# Side-chain replacements in a nanobody against Acinetobacter shikimate dehydrogenase

The nanobody covered a mostly helical surface of Acinetobacter shikimate dehydrogenase (NADP(+)), extending onto a neighboring strand and short loops. Exposed leucines lay among glutamates, lysines and neutral polar residues. All structures and binding outcomes described here were computed, not measured.

Target sequence: MININGKTKLIALIGDPIEKAKTPELMNQLLEERGLLGEYIAIGFHISPEHLKDAIEGIKKIHNFVGAVVTMPHKQQIISLIDSCESEVKFIEACNLIYRQPDASLHGYNFDGVGFVAGLKSNGYVLKNKRCVLMGAGGAASAIAYALLAEECLELNILNRSHERAEKLKHHLLEAKFKNITIKINEKVVEHFDLLINATPLGMNETDPLPTTEDIIKKAKMVAECVVTVEKTKLLTLAEQHTQIHLGKAMLEGQLGLMLDLFVRGRR

Starting nanobody sequence: EVQLVESGGGLVQAGGSLRLSCAASGSISSALGMGWYRQAPGKQRVVVASINAFGSTFYSNSVKGRFTISRDNAKNTVYLQMNSLKPEDTAVYYCWLWLTLSKEYWGQGTQVTVSS

Residues are numbered sequentially along each chain, without an antibody numbering scheme. Replacements were always in the nanobody, and each design was made from and compared with the best design so far.

## 1. S30G

S30G, in CDR1, was predicted to strengthen binding greatly. The serine had rested against target R34, whereas the glycine formed a backbone hydrogen bond to it. Binder L32 also gained a backbone hydrogen bond to target S122, and binder V47 and F58 reached target N123 and Q244, respectively. Glycine's conformational freedom may have let the loop settle more favorably. S30G was carried forward.

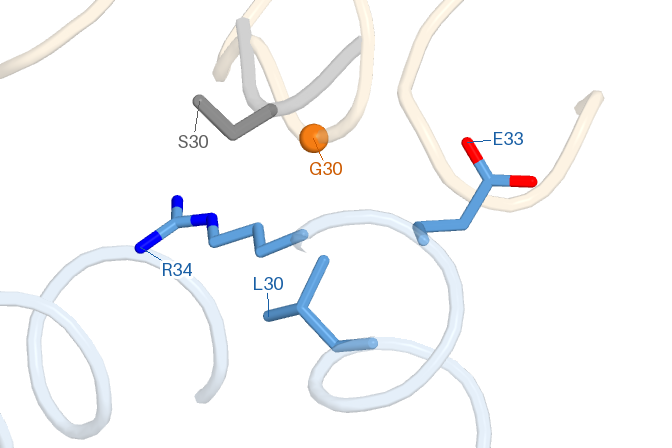
S30G near target L30, E33 and R34, with the old side chain in gray, the new one in orange and target residues in blue. The close-ups each come from a single predicted structure, whose polar contacts are dashed; a bond that most other predictions lack is treated as absent in the text.

## 2. F58L

F58L, in CDR2, came out far behind in the prediction. The phenylalanine had spanned target N123, M222 and Q244, but leucine reached only N123. Binder L32 and S50 lost hydrogen bonds to target S122, although binder Y37 gained one to target G124. This wider rearrangement may have mattered as much as the smaller side chain. F58 was retained.

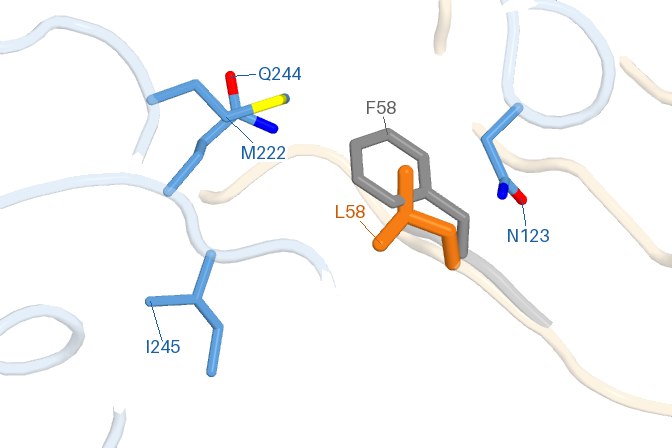
F58L with target N123, M222, Q244 and I245.

## 3. S56D

S56D, in CDR2, was a much poorer predicted binder and was dropped. The serine had hydrogen-bonded to target E253, and the variant could not be placed reliably. Aspartate probably put a repelling negative charge where a hydroxyl donor had suited the glutamate.

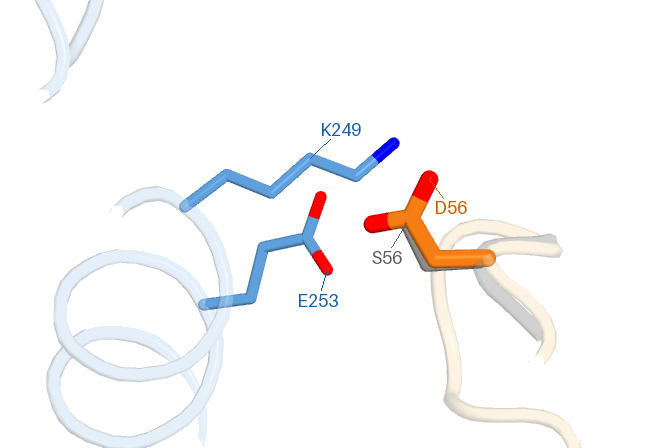
S56D laid onto the earlier design's pose, beside target K249 and E253.

## 4. F54L

F54L, in CDR2, was expected to hurt binding. The phenylalanine had lain against target L26, L30, E253 and L256. Leucine exchanged the L256 contact for one with Q29, and the hydrogen bond from binder L32 to target S122 disappeared. It appeared to fit this leucine-rich patch less well than the ring, so F54 stayed.

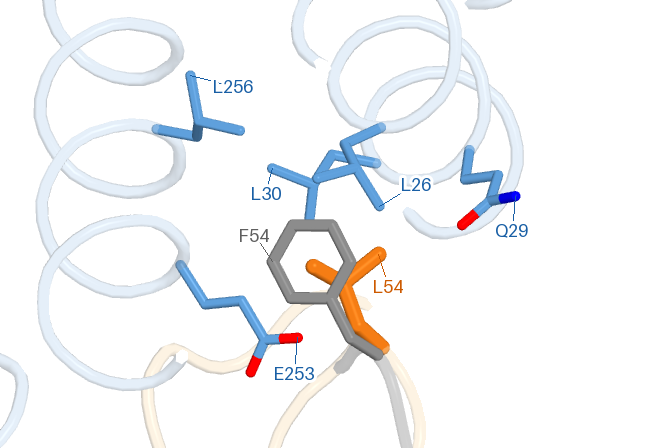
F54L among target L26, Q29, L30, E253 and L256.

## 5. G30N

G30N ranked far worse and was set aside. Asparagine touched target R34 but lacked the glycine's backbone hydrogen bond to it. The hydrogen bond from binder L32 to target S122 and a salt bridge from binder E104 to target K121 were also lost, suggesting that the side chain altered how the nanobody sat.

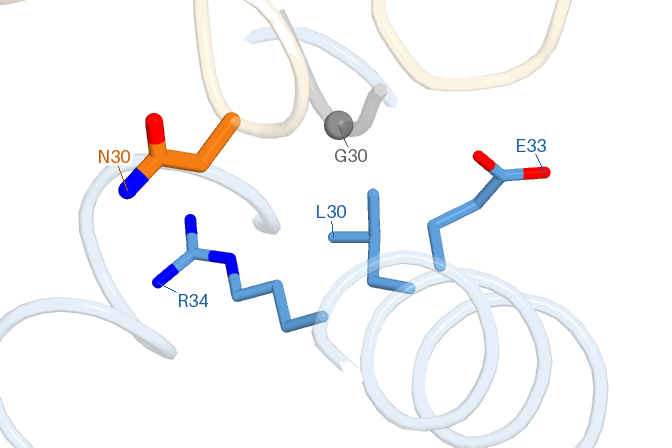
G30N next to target L30, E33 and R34.

## 6. F54A

F54A was predicted to weaken binding greatly, and it gave no dependable arrangement of the complex. A methyl group presumably could not cover target L26, L30 and L256 as the ring had, in line with the milder loss seen with leucine. The replacement was discarded.

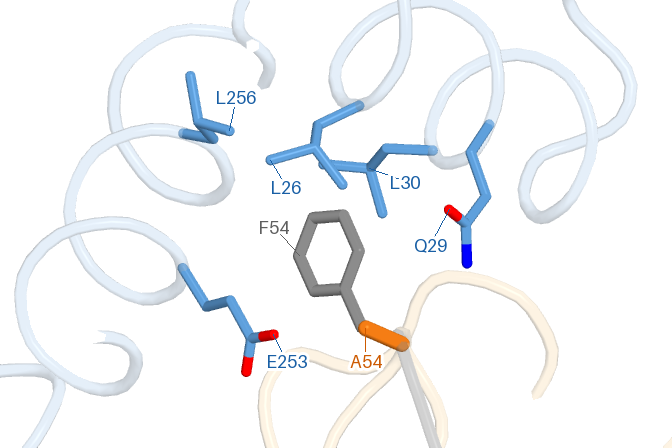
F54A superimposed on the earlier design's pose, with target L26, Q29, L30, E253 and L256.

## 7. G33L

With G33L, in CDR1, the design came out far behind in the prediction and was not kept. The glycine had only grazed target S122, and the variant's position on the target was uncertain. There may have been too little room for a side chain, or the loop may have needed glycine's flexibility.

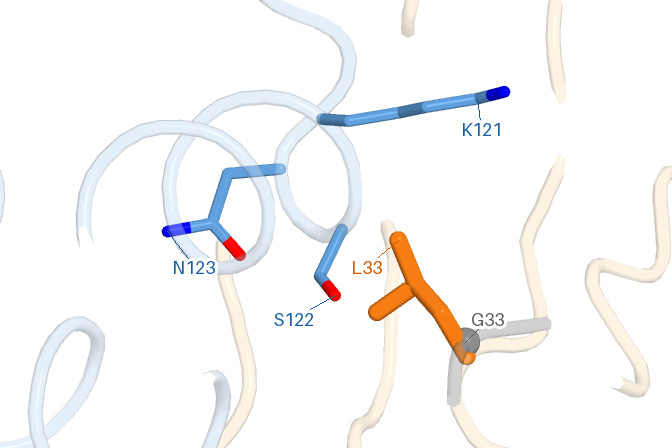
G33L laid onto the earlier design's pose, near target K121, S122 and N123.

## 8. N52E

N52E, in CDR2, was expected to hurt binding severely. Asparagine had hydrogen-bonded to target E253, whereas the glutamate variant had no trustworthy binding geometry. As with S56D, exchanging a neutral donor for an acid beside E253 likely caused repulsion. N52 was retained.

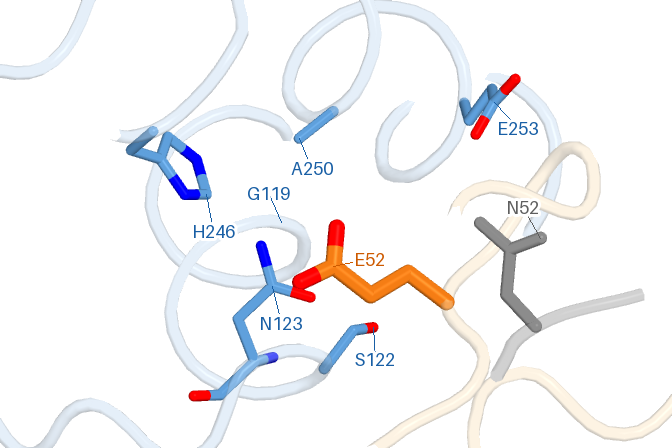
N52E placed on the earlier design's pose, with target G119, S122, N123, H246, A250 and E253.

## 9. G30S+A53S

G30S+A53S, spanning CDR1 and CDR2, ranked far worse and was rejected. Serine at position 30 again leaned on target R34 without the backbone hydrogen bond, and the links from binder L32 to target S122 and binder E104 to target K121 were lost. Either residue at position 53 only brushed target L30 and E33. Reversing S30G could account for the decline, leaving the effect of A53S unresolved.

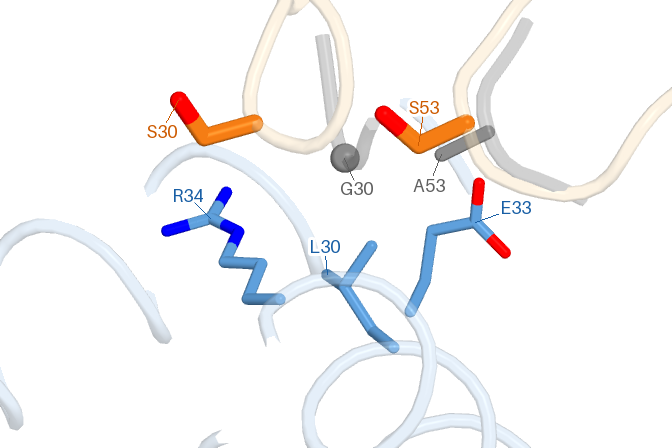
G30S+A53S with target L30, E33 and R34.

## 10. G30M

G30M was a far poorer predicted binder. Methionine kept the backbone hydrogen bond to target R34 and added packing against R34 and R265, yet binder L32 lost its hydrogen bond to target S122. Serine and asparagine had lacked that bond too, so glycine's advantage probably lay in loop positioning more than in the R34 bond alone. G30 stayed.

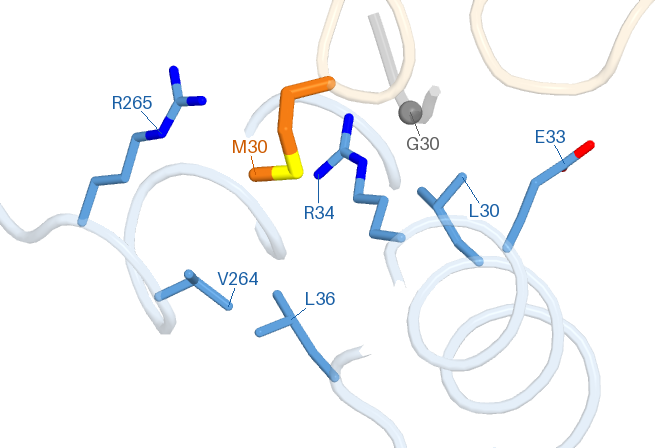
G30M with target L30, E33, R34, L36, V264 and R265.

## 11. W96E

W96E, in CDR3, was predicted to weaken binding sharply and was dropped. The tryptophan had rested against target S122, and no reliable complex emerged without it. A small, charged side chain was probably a poor substitute for the broad indole surface.

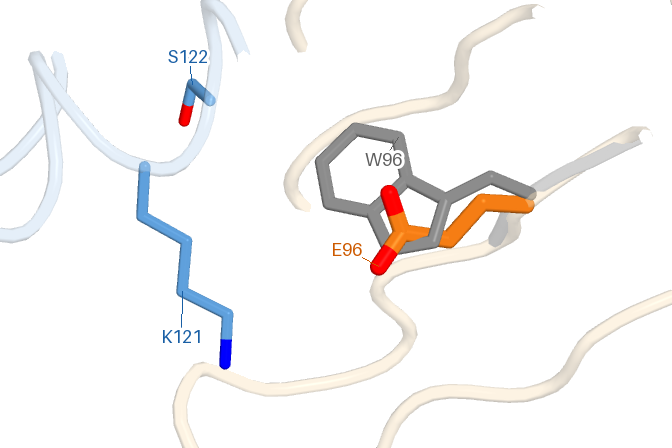
W96E laid onto the earlier design's pose, beside target K121 and S122.

## 12. F54W

F54W came out far behind in the prediction, with no well-defined placement on the target. The larger ring system may not have fitted where phenylalanine met target L26, L30, E253 and L256. Since leucine and alanine had also ranked worse, the site seemed to select for size and shape as well as hydrophobicity. F54 was again retained.

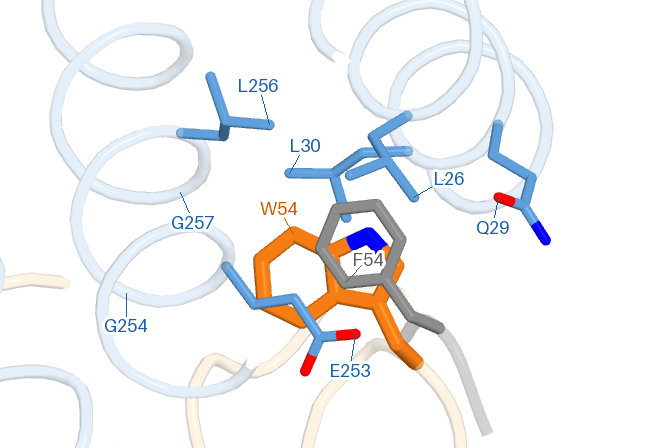
F54W among target L26, Q29, L30, E253, G254, L256 and G257.

## 13. Y59P

Y59P, in CDR2, ranked worse and was not kept. The tyrosine's backbone had hydrogen-bonded to target Q244, while proline made no lasting contact. Binder F58 and N61 also lost interactions with Q244, although F58 gained one with target A250. Proline lacks a backbone NH and restricts the chain, which may have disturbed this edge of the interface.

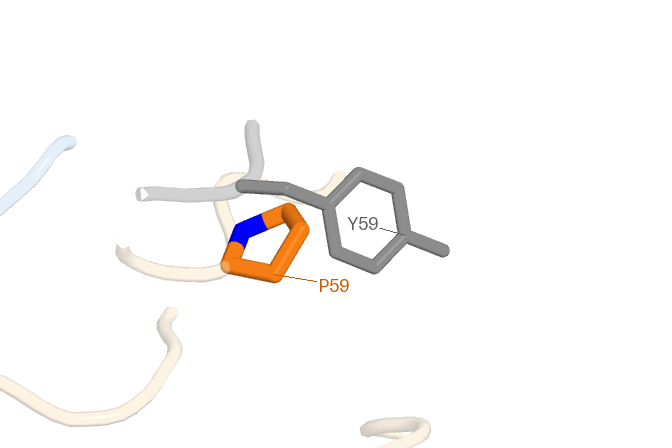
Y59P, with no target residue close enough to be drawn.

## 14. S102R

S102R, in CDR3, was predicted to strengthen binding. Neither serine nor arginine touched the target consistently in this comparison, so the contacts did not explain the gain. The replacement joined S30G in the best design so far.

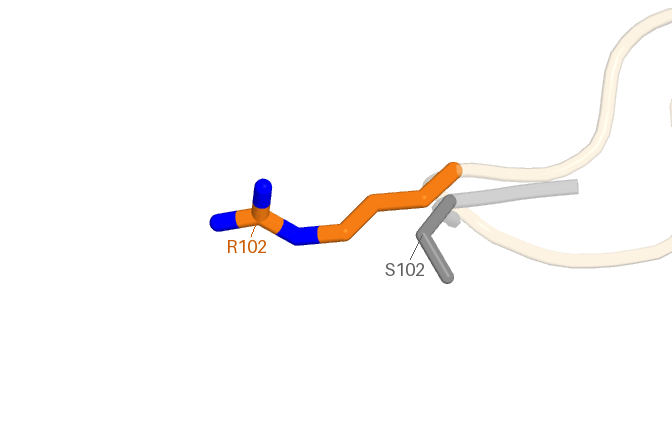
S102R, with no target residue near enough to be shown.

## 15. F58S+W98R

F58S+W98R, in CDR2 and CDR3, came out ahead in the prediction, and both replacements were carried forward. Serine kept the contact with target N123 but gave up M222 and Q244. The tryptophan had covered target A118, K121 and S122, whereas arginine lay against K121 alone, despite their like charges.

Elsewhere, binder Y37 gained a hydrogen bond to the backbone of target G124, binder W96 reached G124, and binder S50 packed against N123. Losses included the backbone hydrogen bond from binder G30 to target R34. The nanobody may have reseated, but F58L had shown some of the same shifts and ranked far worse. The contacts thus offered no clear explanation, and neither replacement could be credited alone.

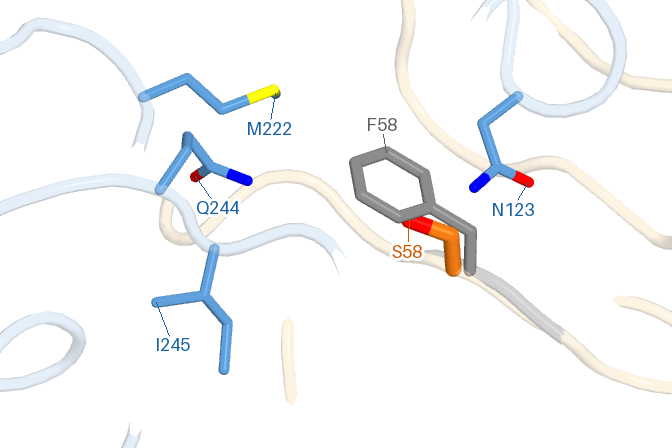
F58S with target N123, M222, Q244 and I245.

## 16. G33A+S58F

G33A+S58F was expected to hurt binding greatly and was discarded. G33 had lightly touched target S122 and S58 had contacted target N123, but the variant could not be positioned with confidence. Crowding at position 33 would agree with G33L. However, the restored phenylalanine might also have been unsuited to a design containing R98, and the two effects were not separated.

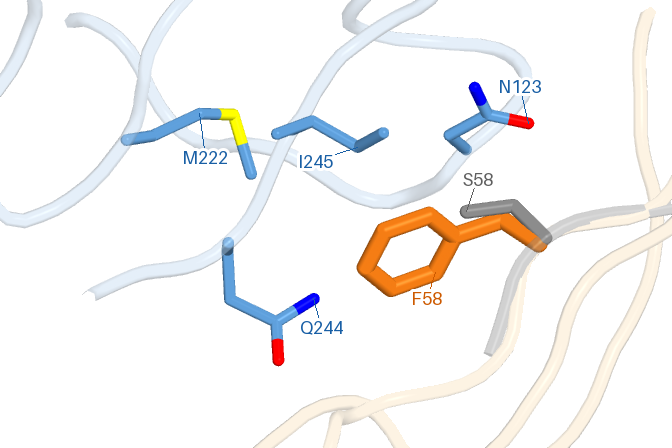
S58F laid onto the earlier design's pose, with target N123, M222, Q244 and I245.

## 17. L101M+R102N

L101M+R102N, in CDR3, ranked about the same and was not adopted. Methionine preserved the leucine's contacts with target A118 and L258 and its backbone hydrogen bond to K121, while adding packing against V117 and K121. In the best design so far, R102 formed a salt bridge with target E151 but also lay near the like-charged K121, and asparagine did neither. Binder N61 lost a hydrogen bond to target Q244. These gains and losses may have offset one another.

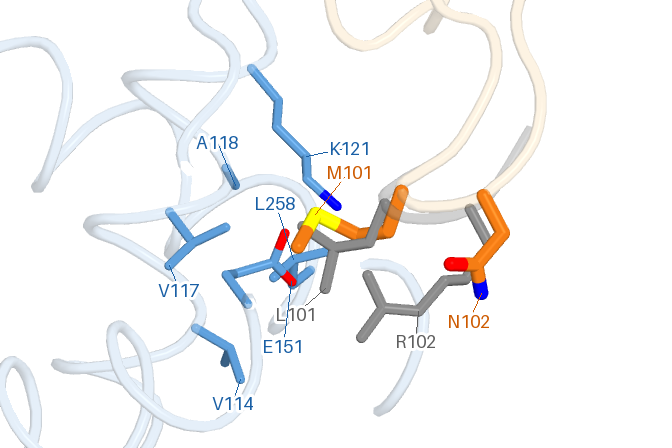
L101M+R102N with target V114, V117, A118, K121, E151 and L258.

## The resulting design

The best design overall was design 15, carrying S30G+F58S+W98R+S102R. It ranked far better than the starting nanobody, and its interface was predicted with confidence.

Final sequence: EVQLVESGGGLVQAGGSLRLSCAASGSISGALGMGWYRQAPGKQRVVVASINAFGSTSYSNSVKGRFTISRDNAKNTVYLQMNSLKPEDTAVYYCWLRLTLRKEYWGQGTQVTVSS

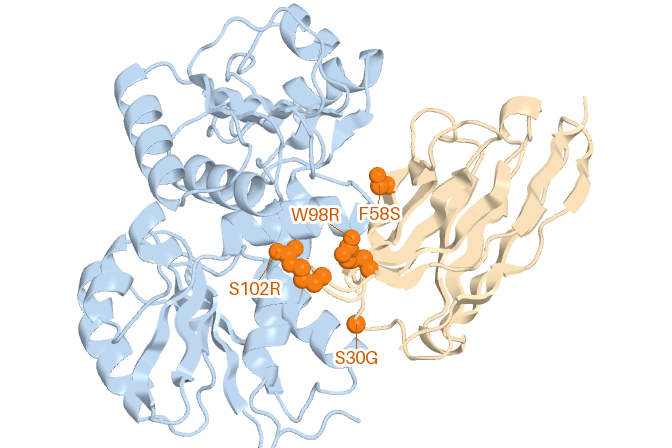
The whole final complex, with the target in pale blue, the binder in pale orange and side chains that differ from the start as orange spheres.

## What the predictions favored on this target

The predictions favored phenylalanine at binder position 54, against target L26, L30 and L256, and neutral hydrogen-bond donors at positions 52 and 56, facing target E253. Tryptophan at position 96 suited the surface at target S122 and G124, and the backbone of Y59, together with N61, held target Q244. In CDR1, glycine was preferred at position 30 and probably at 33, apparently for loop shape or clearance.

Binder Y37 and S50 hydrogen-bonded to target G124 and N123, and binder R71 paired with target E33, although these positions were never varied. Position 101 placed an aliphatic side chain against target A118 and L258. Arginine was favored over serine at position 102 and could reach target E151, while S58 and R98 were supported only as a pair.

The changes to avoid, by these predictions, were acids at binder positions 52, 56 and 96, smaller or larger residues at 54, proline at 59, leucine alone at 58, and added bulk at 30 or 33.